Engineer: The target is a type II toxin-antitoxin system RelE/ParE family toxin from Gammaproteobacteria: MCAEKTEQQEVDVYMSRRFEKYFDSLTEPEQKEVDEQIELIMDNPEIGEKKKGDLDFLRVHKFRMNNQQYLLAYSWVEQKVKIYLLSMGSHENFYDDQKRHRKADLRLIS

The starting design is a nanobody, numbered sequentially rather than by an antibody scheme: QVQLQESGGGLVQPGGSLRLSCAASGSDLSNYVFGWYRQDPGKGRELVALIYSSGGKAYAGSVKGRFTISRDNAKNTVYLEMSSLKPEDTAVYYCNARDARSVEEDDSFWGQGTQVTVSS

Backbone model:
Amino acid sequence: MCAEKTEQQEVDVYMSRRFEKYFDSLTEPEQKEVDEQIELIMDNPEIGEKKKGDLDFLRVHKFRMNNQQYLLAYSWVEQKVKIYLLSMGSHENFYDDQKRHRKADLRLIS
Amino acid sequence: QVQLQESGGGLVQPGGSLRLSCAASGSDLSNYVFGWYRQDPGKGRELVALIYSSGGKAYAGSVKGRFTISRDNAKNTVYLEMSSLKPEDTAVYYCNARDARSVEEDDSFWGQGTQVTVSS
């Protein structure tokens, strides 16, 4: 019986070390909120705004938590069916920080 | 109340494999996010893998390609299959469960841990 119903391929998610450290530093309620946002990204990997230029491997998903806007930078590597969670933060220097980690991130997602 | 019991740890040689189990008891756990964390002596606890209620899985980069998390909702058990083990994987491994539907801080539960030692 085959429906082509490949229901949907499961997407694997991998975390950079800096994402892991940020996540581990959050309170448990904050971790629950971030888990929900990760699930949204898994359900629709293109939900984040795709960036251009030096950061064109990134998408950024914005959400609110604790009355602040947070940014979650990730890469959707469609050929591998993998999402790489790269960084999270709430400060205006966020994109400069991603530029500083560009080489390491490109190595991780390759 | 949710109670978690890890098992399956032990001593293994580098390159070896182990399967950890986390048996959960309590009410309906189908909406819980389960995770494996590990802790070296003198260090903080670090995330290893998560499995969401949807079946989605997330892994720390350090275990990419070597560890696999899975769950069996009928048995209320979460597994961590570990392969290609390295001495740096030596740690106490803890199972964690969080109710994704709840916003209360005290809805997270931990097991007591199981020791994994990778040494020749």
């Amino acid at each position: 019986m085959c429906a082509e119903k490949t229901e949907q391929q499961e997407v694997d998610v991998y975390m950079s070390r800096r994402f892991e450290k940020y996540f581990d530093s959050l309170t448990e309620p904050e971790q629950k909120e971030v888990d929900e946002q990760i699930e949204l990204i898994m359900d629709n990997p293109e939900i984040g705004e795709k960036k251009k230029g030096d950061l064109d491997f990134l998408r950024v998903h914005k959400f609110r938590m604790n009355n602040q806007q947070y940014l979650l930078a990730y890469s959707w590597v469609e050929q591998k069916v993998k999402i790489y969670l790269l960084s999270m933060g709430s400060h205006e220097n966020f994109y400069d920080d991603q530029k500083r980690h560009r080489k390491a991130d490109l190595r991780l997602i390759s | 109340q949710v109670q978690l019991q890890e098992s399956g740890g032990g001593l293994v040689q580098p390159g070896g494999s182990l399967r950890l189990s986390c048996a959960a008891s309590g009410s309906d756990l189908s909406n819980y996010v389960f995770g494996w964390y590990r802790q070296d002596p003198g260090k903080g606890r670090e995330l290893v893998a998560l499995i969401y209620s949807s079946g989605g899985k997330a892994y720390a980069g350090s275990v990419k390609g070597r560890f696999t998390i899975s769950r069996d909702n009928a048995k209320n058990t979460v597994y961590l299959e570990m392969s290609s083990l390295k001495p740096e994987d030596t740690a106490v491994y803890y199972c964690n469960a969080r109710d994704a539907r709840s916003v209360e801080e005290d809805d997270s539960f931990w097991g007591q841990g199981t020791q994994v030692t990778v040494s020749s």

How does it sit?

Analyst: Binder residues K57, Y59 and G61 pair backbone to backbone with the target strand at V13 and M15. In CDR2, Y52 lies against the target helix at D35, I38, E39 and M42, while R98 in CDR3 forms a salt bridge with D35. All structures and outcomes here are computed by a model, not measured.

Engineer: What does the first round, D99->E in CDR3, do?

Analyst: It is predicted to improve binding and becomes the running best. Either side chain only grazes target K32. Elsewhere, binder K57 gains a salt bridge with target E10 and R98 settles against K32, so the benefit may be indirect.

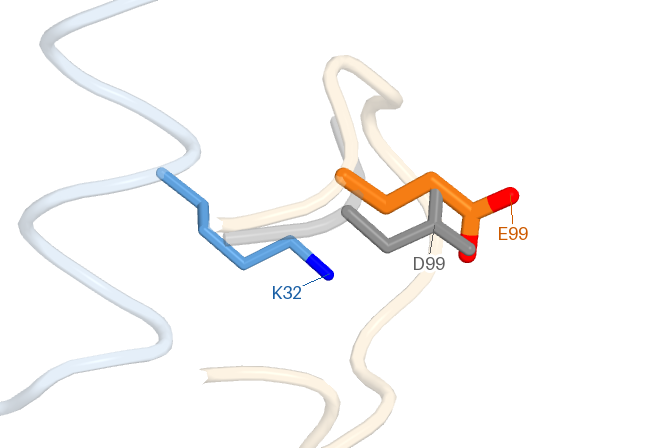
D99->E near target K32, with the old side chain gray, the new one orange and the target's residues blue. In every panel, a dashed line is a polar contact in that particular model; the discussion ignores those that don't recur across predictions.

Engineer: And S54->N in CDR2?

Analyst: It comes out behind in the prediction and is dropped. Asparagine reaches a hydrogen bond with target D43 that serine lacks, but binder L47 and K64 lose theirs to target D24 and L108, which may outweigh it.

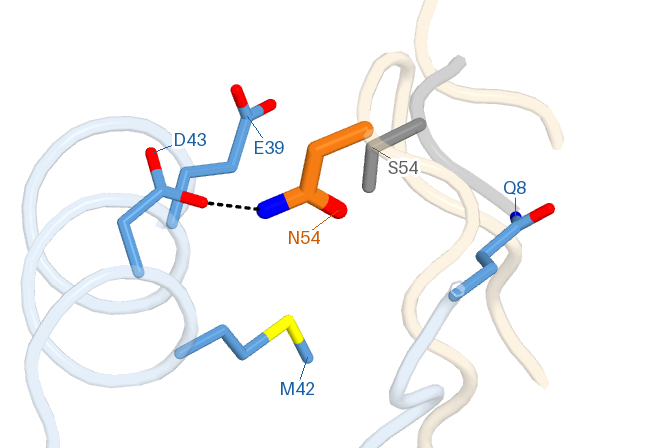
S54->N with target Q8, E39, M42 and D43.

Engineer: What about Y59->I, along the paired strand?

Analyst: Predicted affinity falls, so tyrosine stays. Isoleucine keeps the backbone bonds to target V13 and M15 and still rests on Y14. The contacts don't explain the drop, though an aromatic ring may cover Y14 better.

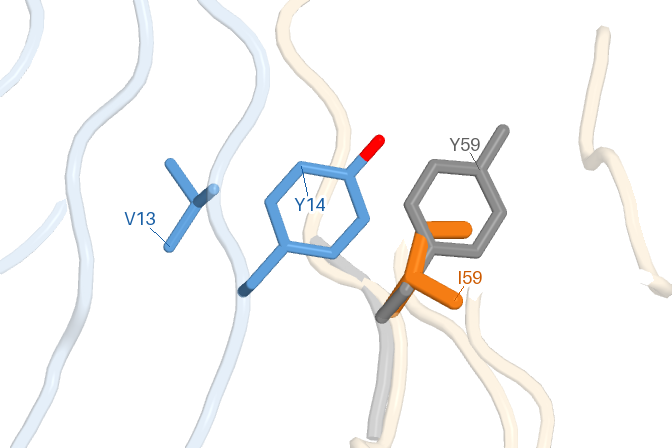
Y59->I beside target V13 and Y14.

Engineer: Suppose we combine V33->E/Y52->F, in CDR1 and CDR2.

Analyst: The prediction is about level, and neither is kept. Phenylalanine covers the same helix residues as tyrosine. Glutamate presses on target D35, which valine only brushes, putting negative charge near both D35 and E39. The two effects could be cancelling.

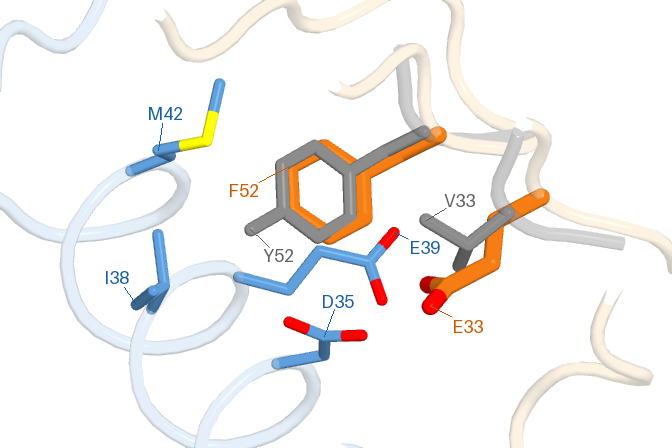
V33->E/Y52->F against target D35, I38, E39 and M42.

Engineer: How does Y52->S fare?

Analyst: It is far inferior by the score and is discarded. The model cannot place this binder reliably, so its contacts are unknown. Serine is presumably too small to replace a ring lying across target I38 and M42.

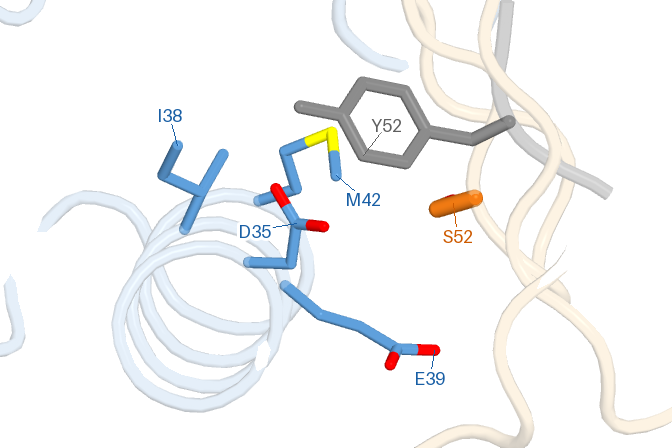
Y52->S with target D35, I38, E39 and M42.

Engineer: And A58->G in CDR2?

Analyst: It is predicted to bind much worse, so alanine stays. Its methyl group nestles against target V13, which glycine hardly reaches. Glycine's flexibility may also loosen the paired strand.

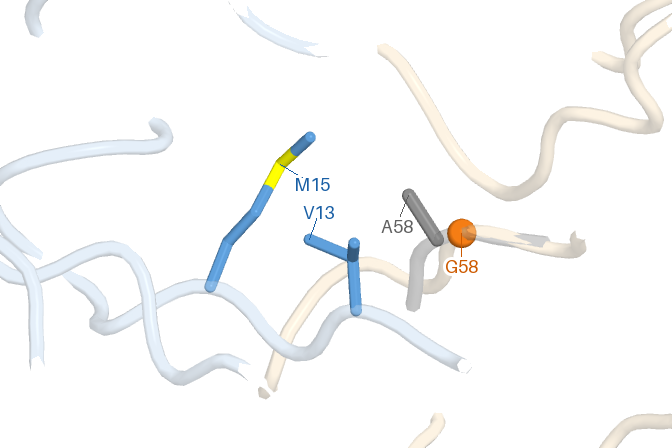
A58->G beside target V13 and M15.

Engineer: What happens with K57->V/D106->N, in CDR2 and CDR3?

Analyst: The pair is predicted to impair binding and is set aside. Valine keeps the backbone bond to target V13 but gives up the salt bridge with E10. Asparagine removes a like charge near target E28 without making a lasting contact. Binder K64 also loses its bond to target L108, and the blame can't be divided.

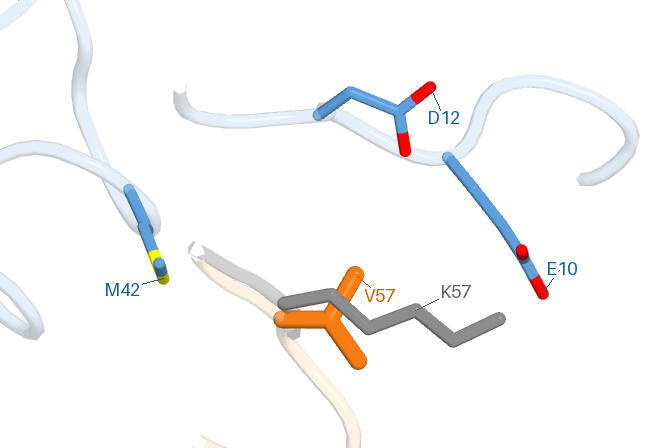
K57->V with target E10, D12 and M42.

Engineer: What about S54->N/A100->L?

Analyst: This comes out ahead in the prediction, and both swaps enter the running best. N54 again bonds to target D43. In CDR3, leucine lies against target E36, where alanine makes only glancing contact, and binder R98 gains a hydrogen bond to target Q31. Since S54->N alone fell behind, leucine probably makes the difference, perhaps by covering the nonpolar stem of the glutamate.

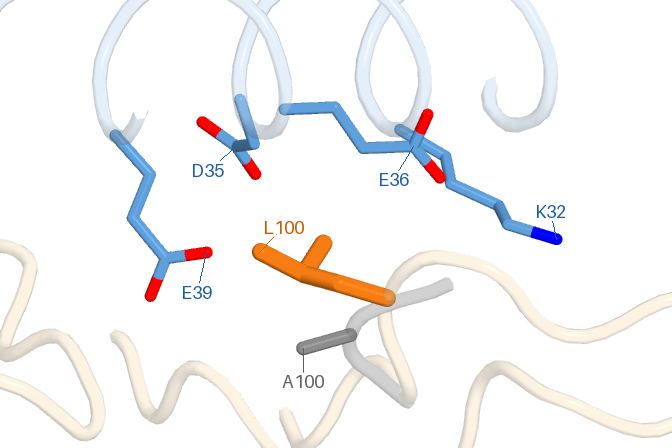
A100->L with target K32, D35, E36 and E39.

Engineer: Then N54->I/L100->K, at those same positions?

Analyst: Predicted affinity falls sharply, so N54 and L100 remain. Isoleucine trades the bond to target D43 for packing on E39 and M42. Lysine leaves E36 for a salt bridge with E39, and binder R101 loses its hold on E36 too. Either swap could be responsible, but the new salt bridge does not rescue the pair.

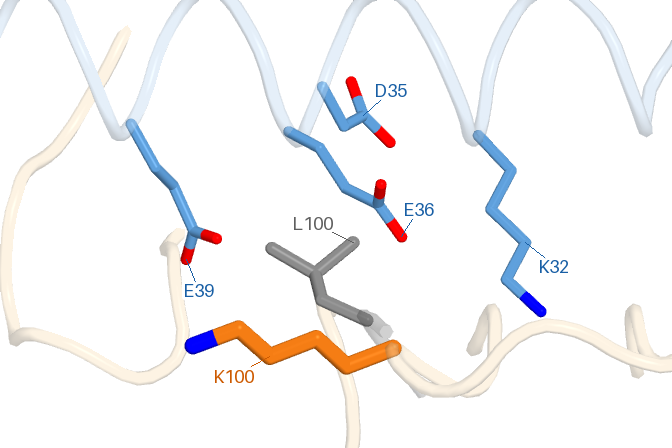
L100->K with target K32, D35, E36 and E39.

Engineer: What does Y52->F do by itself?

Analyst: It is far superior by the score and joins the running best. The ring keeps its packing on target D35, I38, E39 and M42, losing the hydrogen bond to D35. Binder V33 now meets D35, K57 adds a backbone bond to target V11, and S62 bonds to E20. Removing the hydroxyl may let the binder seat more closely. The earlier level result with phenylalanine included V33->E and lacked N54 and L100, any of which could have mattered.

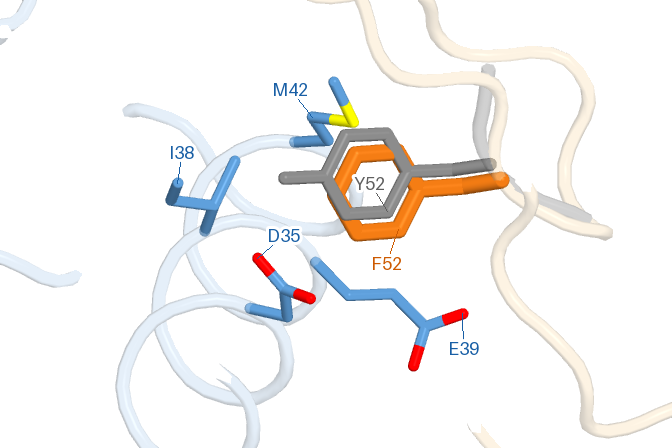
Y52->F against target D35, I38, E39 and M42.

Engineer: And K57->R?

Analyst: Predicted binding is essentially unchanged, so lysine stays. Arginine keeps the backbone bonds to target V11 and V13 and adds a salt bridge with D12. That pairing may be too exposed to water to add much.

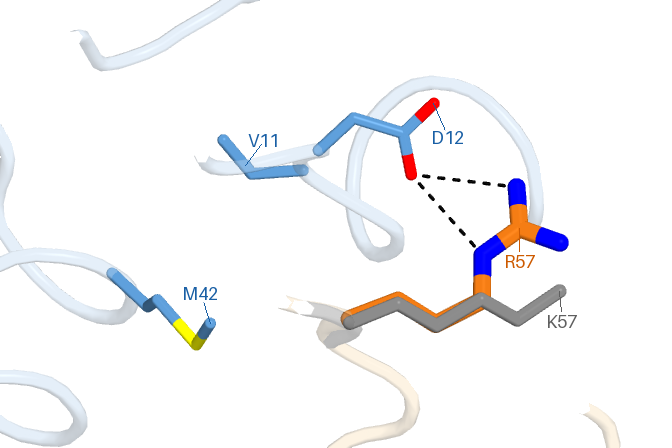
K57->R with target V11, D12 and M42.

Engineer: How about S53->G/S108->G, in CDR2 and CDR3?

Analyst: It ties with the running best by the score and is not adopted. Position 53 skims target E39 either way, while G108 gives up serine's hydrogen bond to target E28. Around target K32, binder E99 gains a contact as S102 and D107 lose some, which suggests this edge can rearrange at little cost.

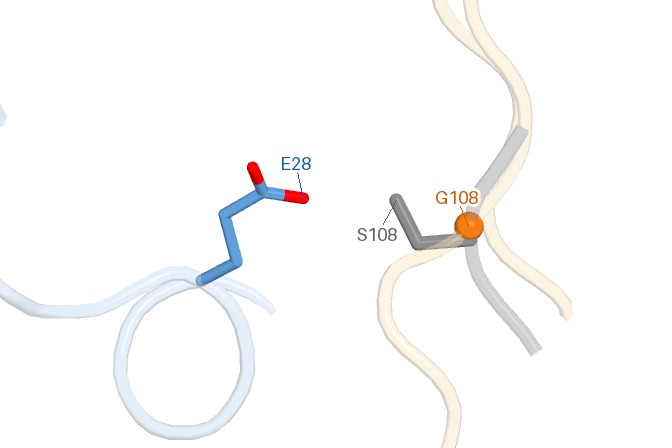
S108->G near target E28.

Engineer: What comes of L50->F/G55->K, both in CDR2?

Analyst: That design is predicted to bind far worse and is left behind. Phenylalanine fills in against target F23 and D35, where leucine just brushes D35. Lysine, replacing a glycine with little contact, bonds to the backbone of target V11 and forms salt bridges with E39 and D43. However, binder N54 loses D43, and Y59 loses both its Y14 packing and its M15 backbone bond. Added bulk from either swap may pry the strand pairing apart.

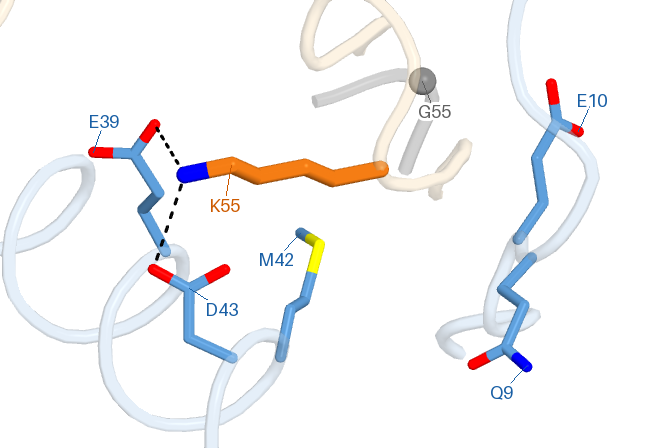
G55->K with target Q9, E10, E39, M42 and D43.

Engineer: And K57->R/D107->G?

Analyst: The prediction hardly moves, and the running best stands. Arginine again reaches target D12, while glycine in CDR3 gives up aspartate's packing and salt bridge with target K32. As K57->R alone was level too, the D107 contact seems dispensable.

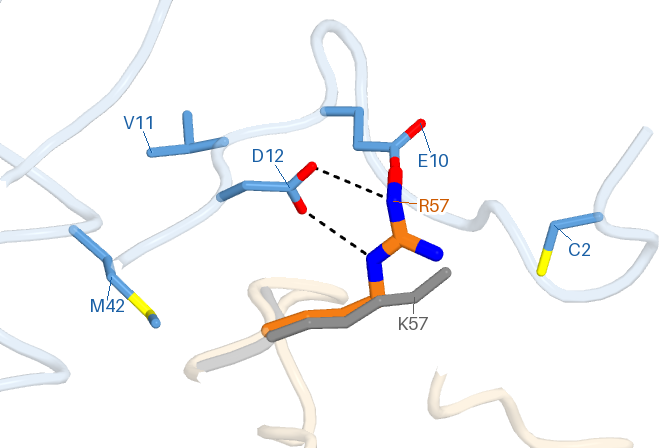
K57->R with target C2, E10, V11, D12 and M42.

Engineer: What about S53->D?

Analyst: Predicted affinity holds steady, and serine is retained. Like serine, aspartate scarcely meets target E39, perhaps staying far enough away to avoid repulsion.

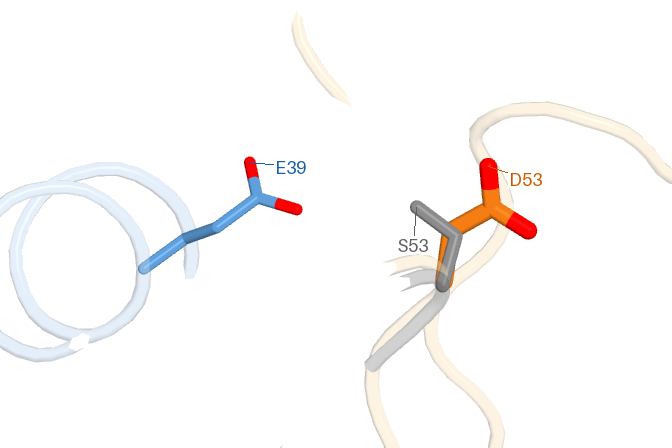
S53->D near target E39.

Engineer: And S53->R?

Analyst: It is inferior by the score, so serine stays. Arginine does form a salt bridge with target E39, but binder K57 and G61 lose backbone bonds to target V11 and M15, and V33 comes off D35. Accommodating the long side chain may shift the binder along its main contact surface.

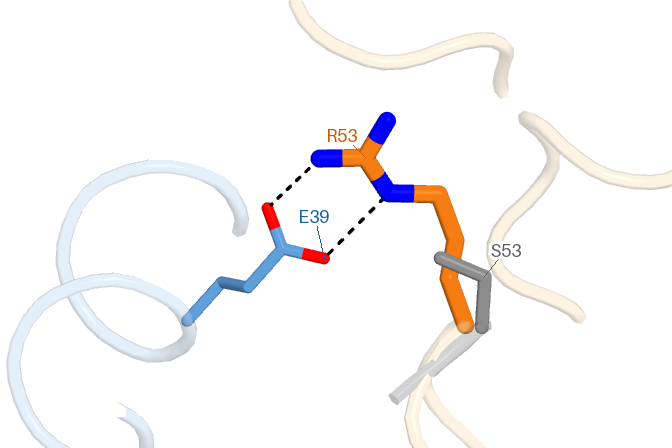
S53->R near target E39.

Engineer: Which design is best overall?

Analyst: The one carrying Y52->F/S54->N/D99->E/A100->L. It has a confidently modelled interface and is predicted to bind far better than the start: QVQLQESGGGLVQPGGSLRLSCAASGSDLSNYVFGWYRQDPGKGRELVALIFSNGGKAYAGSVKGRFTISRDNAKNTVYLEMSSLKPEDTAVYYCNARELRSVEEDDSFWGQGTQVTVSS

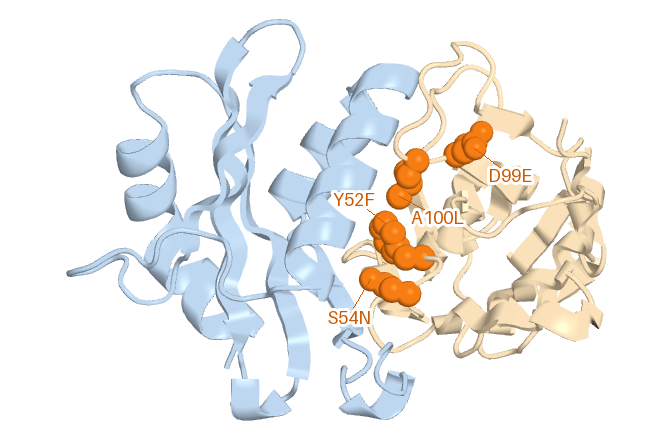
The final complex, target pale blue and binder pale orange, with the side chains that differ from the start as orange spheres.

Engineer: So what does this target want from a binder?

Analyst: The predictions favor intact backbone pairing between binder residues 57 to 61 and target V11, V13 and M15, with alanine at 58 against V13 and tyrosine at 59 against Y14. On the helix, they favor an aromatic ring at binder position 52, preferably phenylalanine, across I38 and M42, and leucine at 100 against E36. Binder R98 pairs with target D35, though no swap tests it. Glutamate is preferred at 99, while N54 earns its place only alongside L100. Binder positions 107 and 108 look tolerant, as does 53 for small side chains.

The predictions argue against shrinking 52 or 58, and against adding long, positively charged side chains just because the helix is acidic. Designs with new ones at 53, 55 or 100 gain salt bridges there, yet lose existing packing and backbone bonds and come out behind.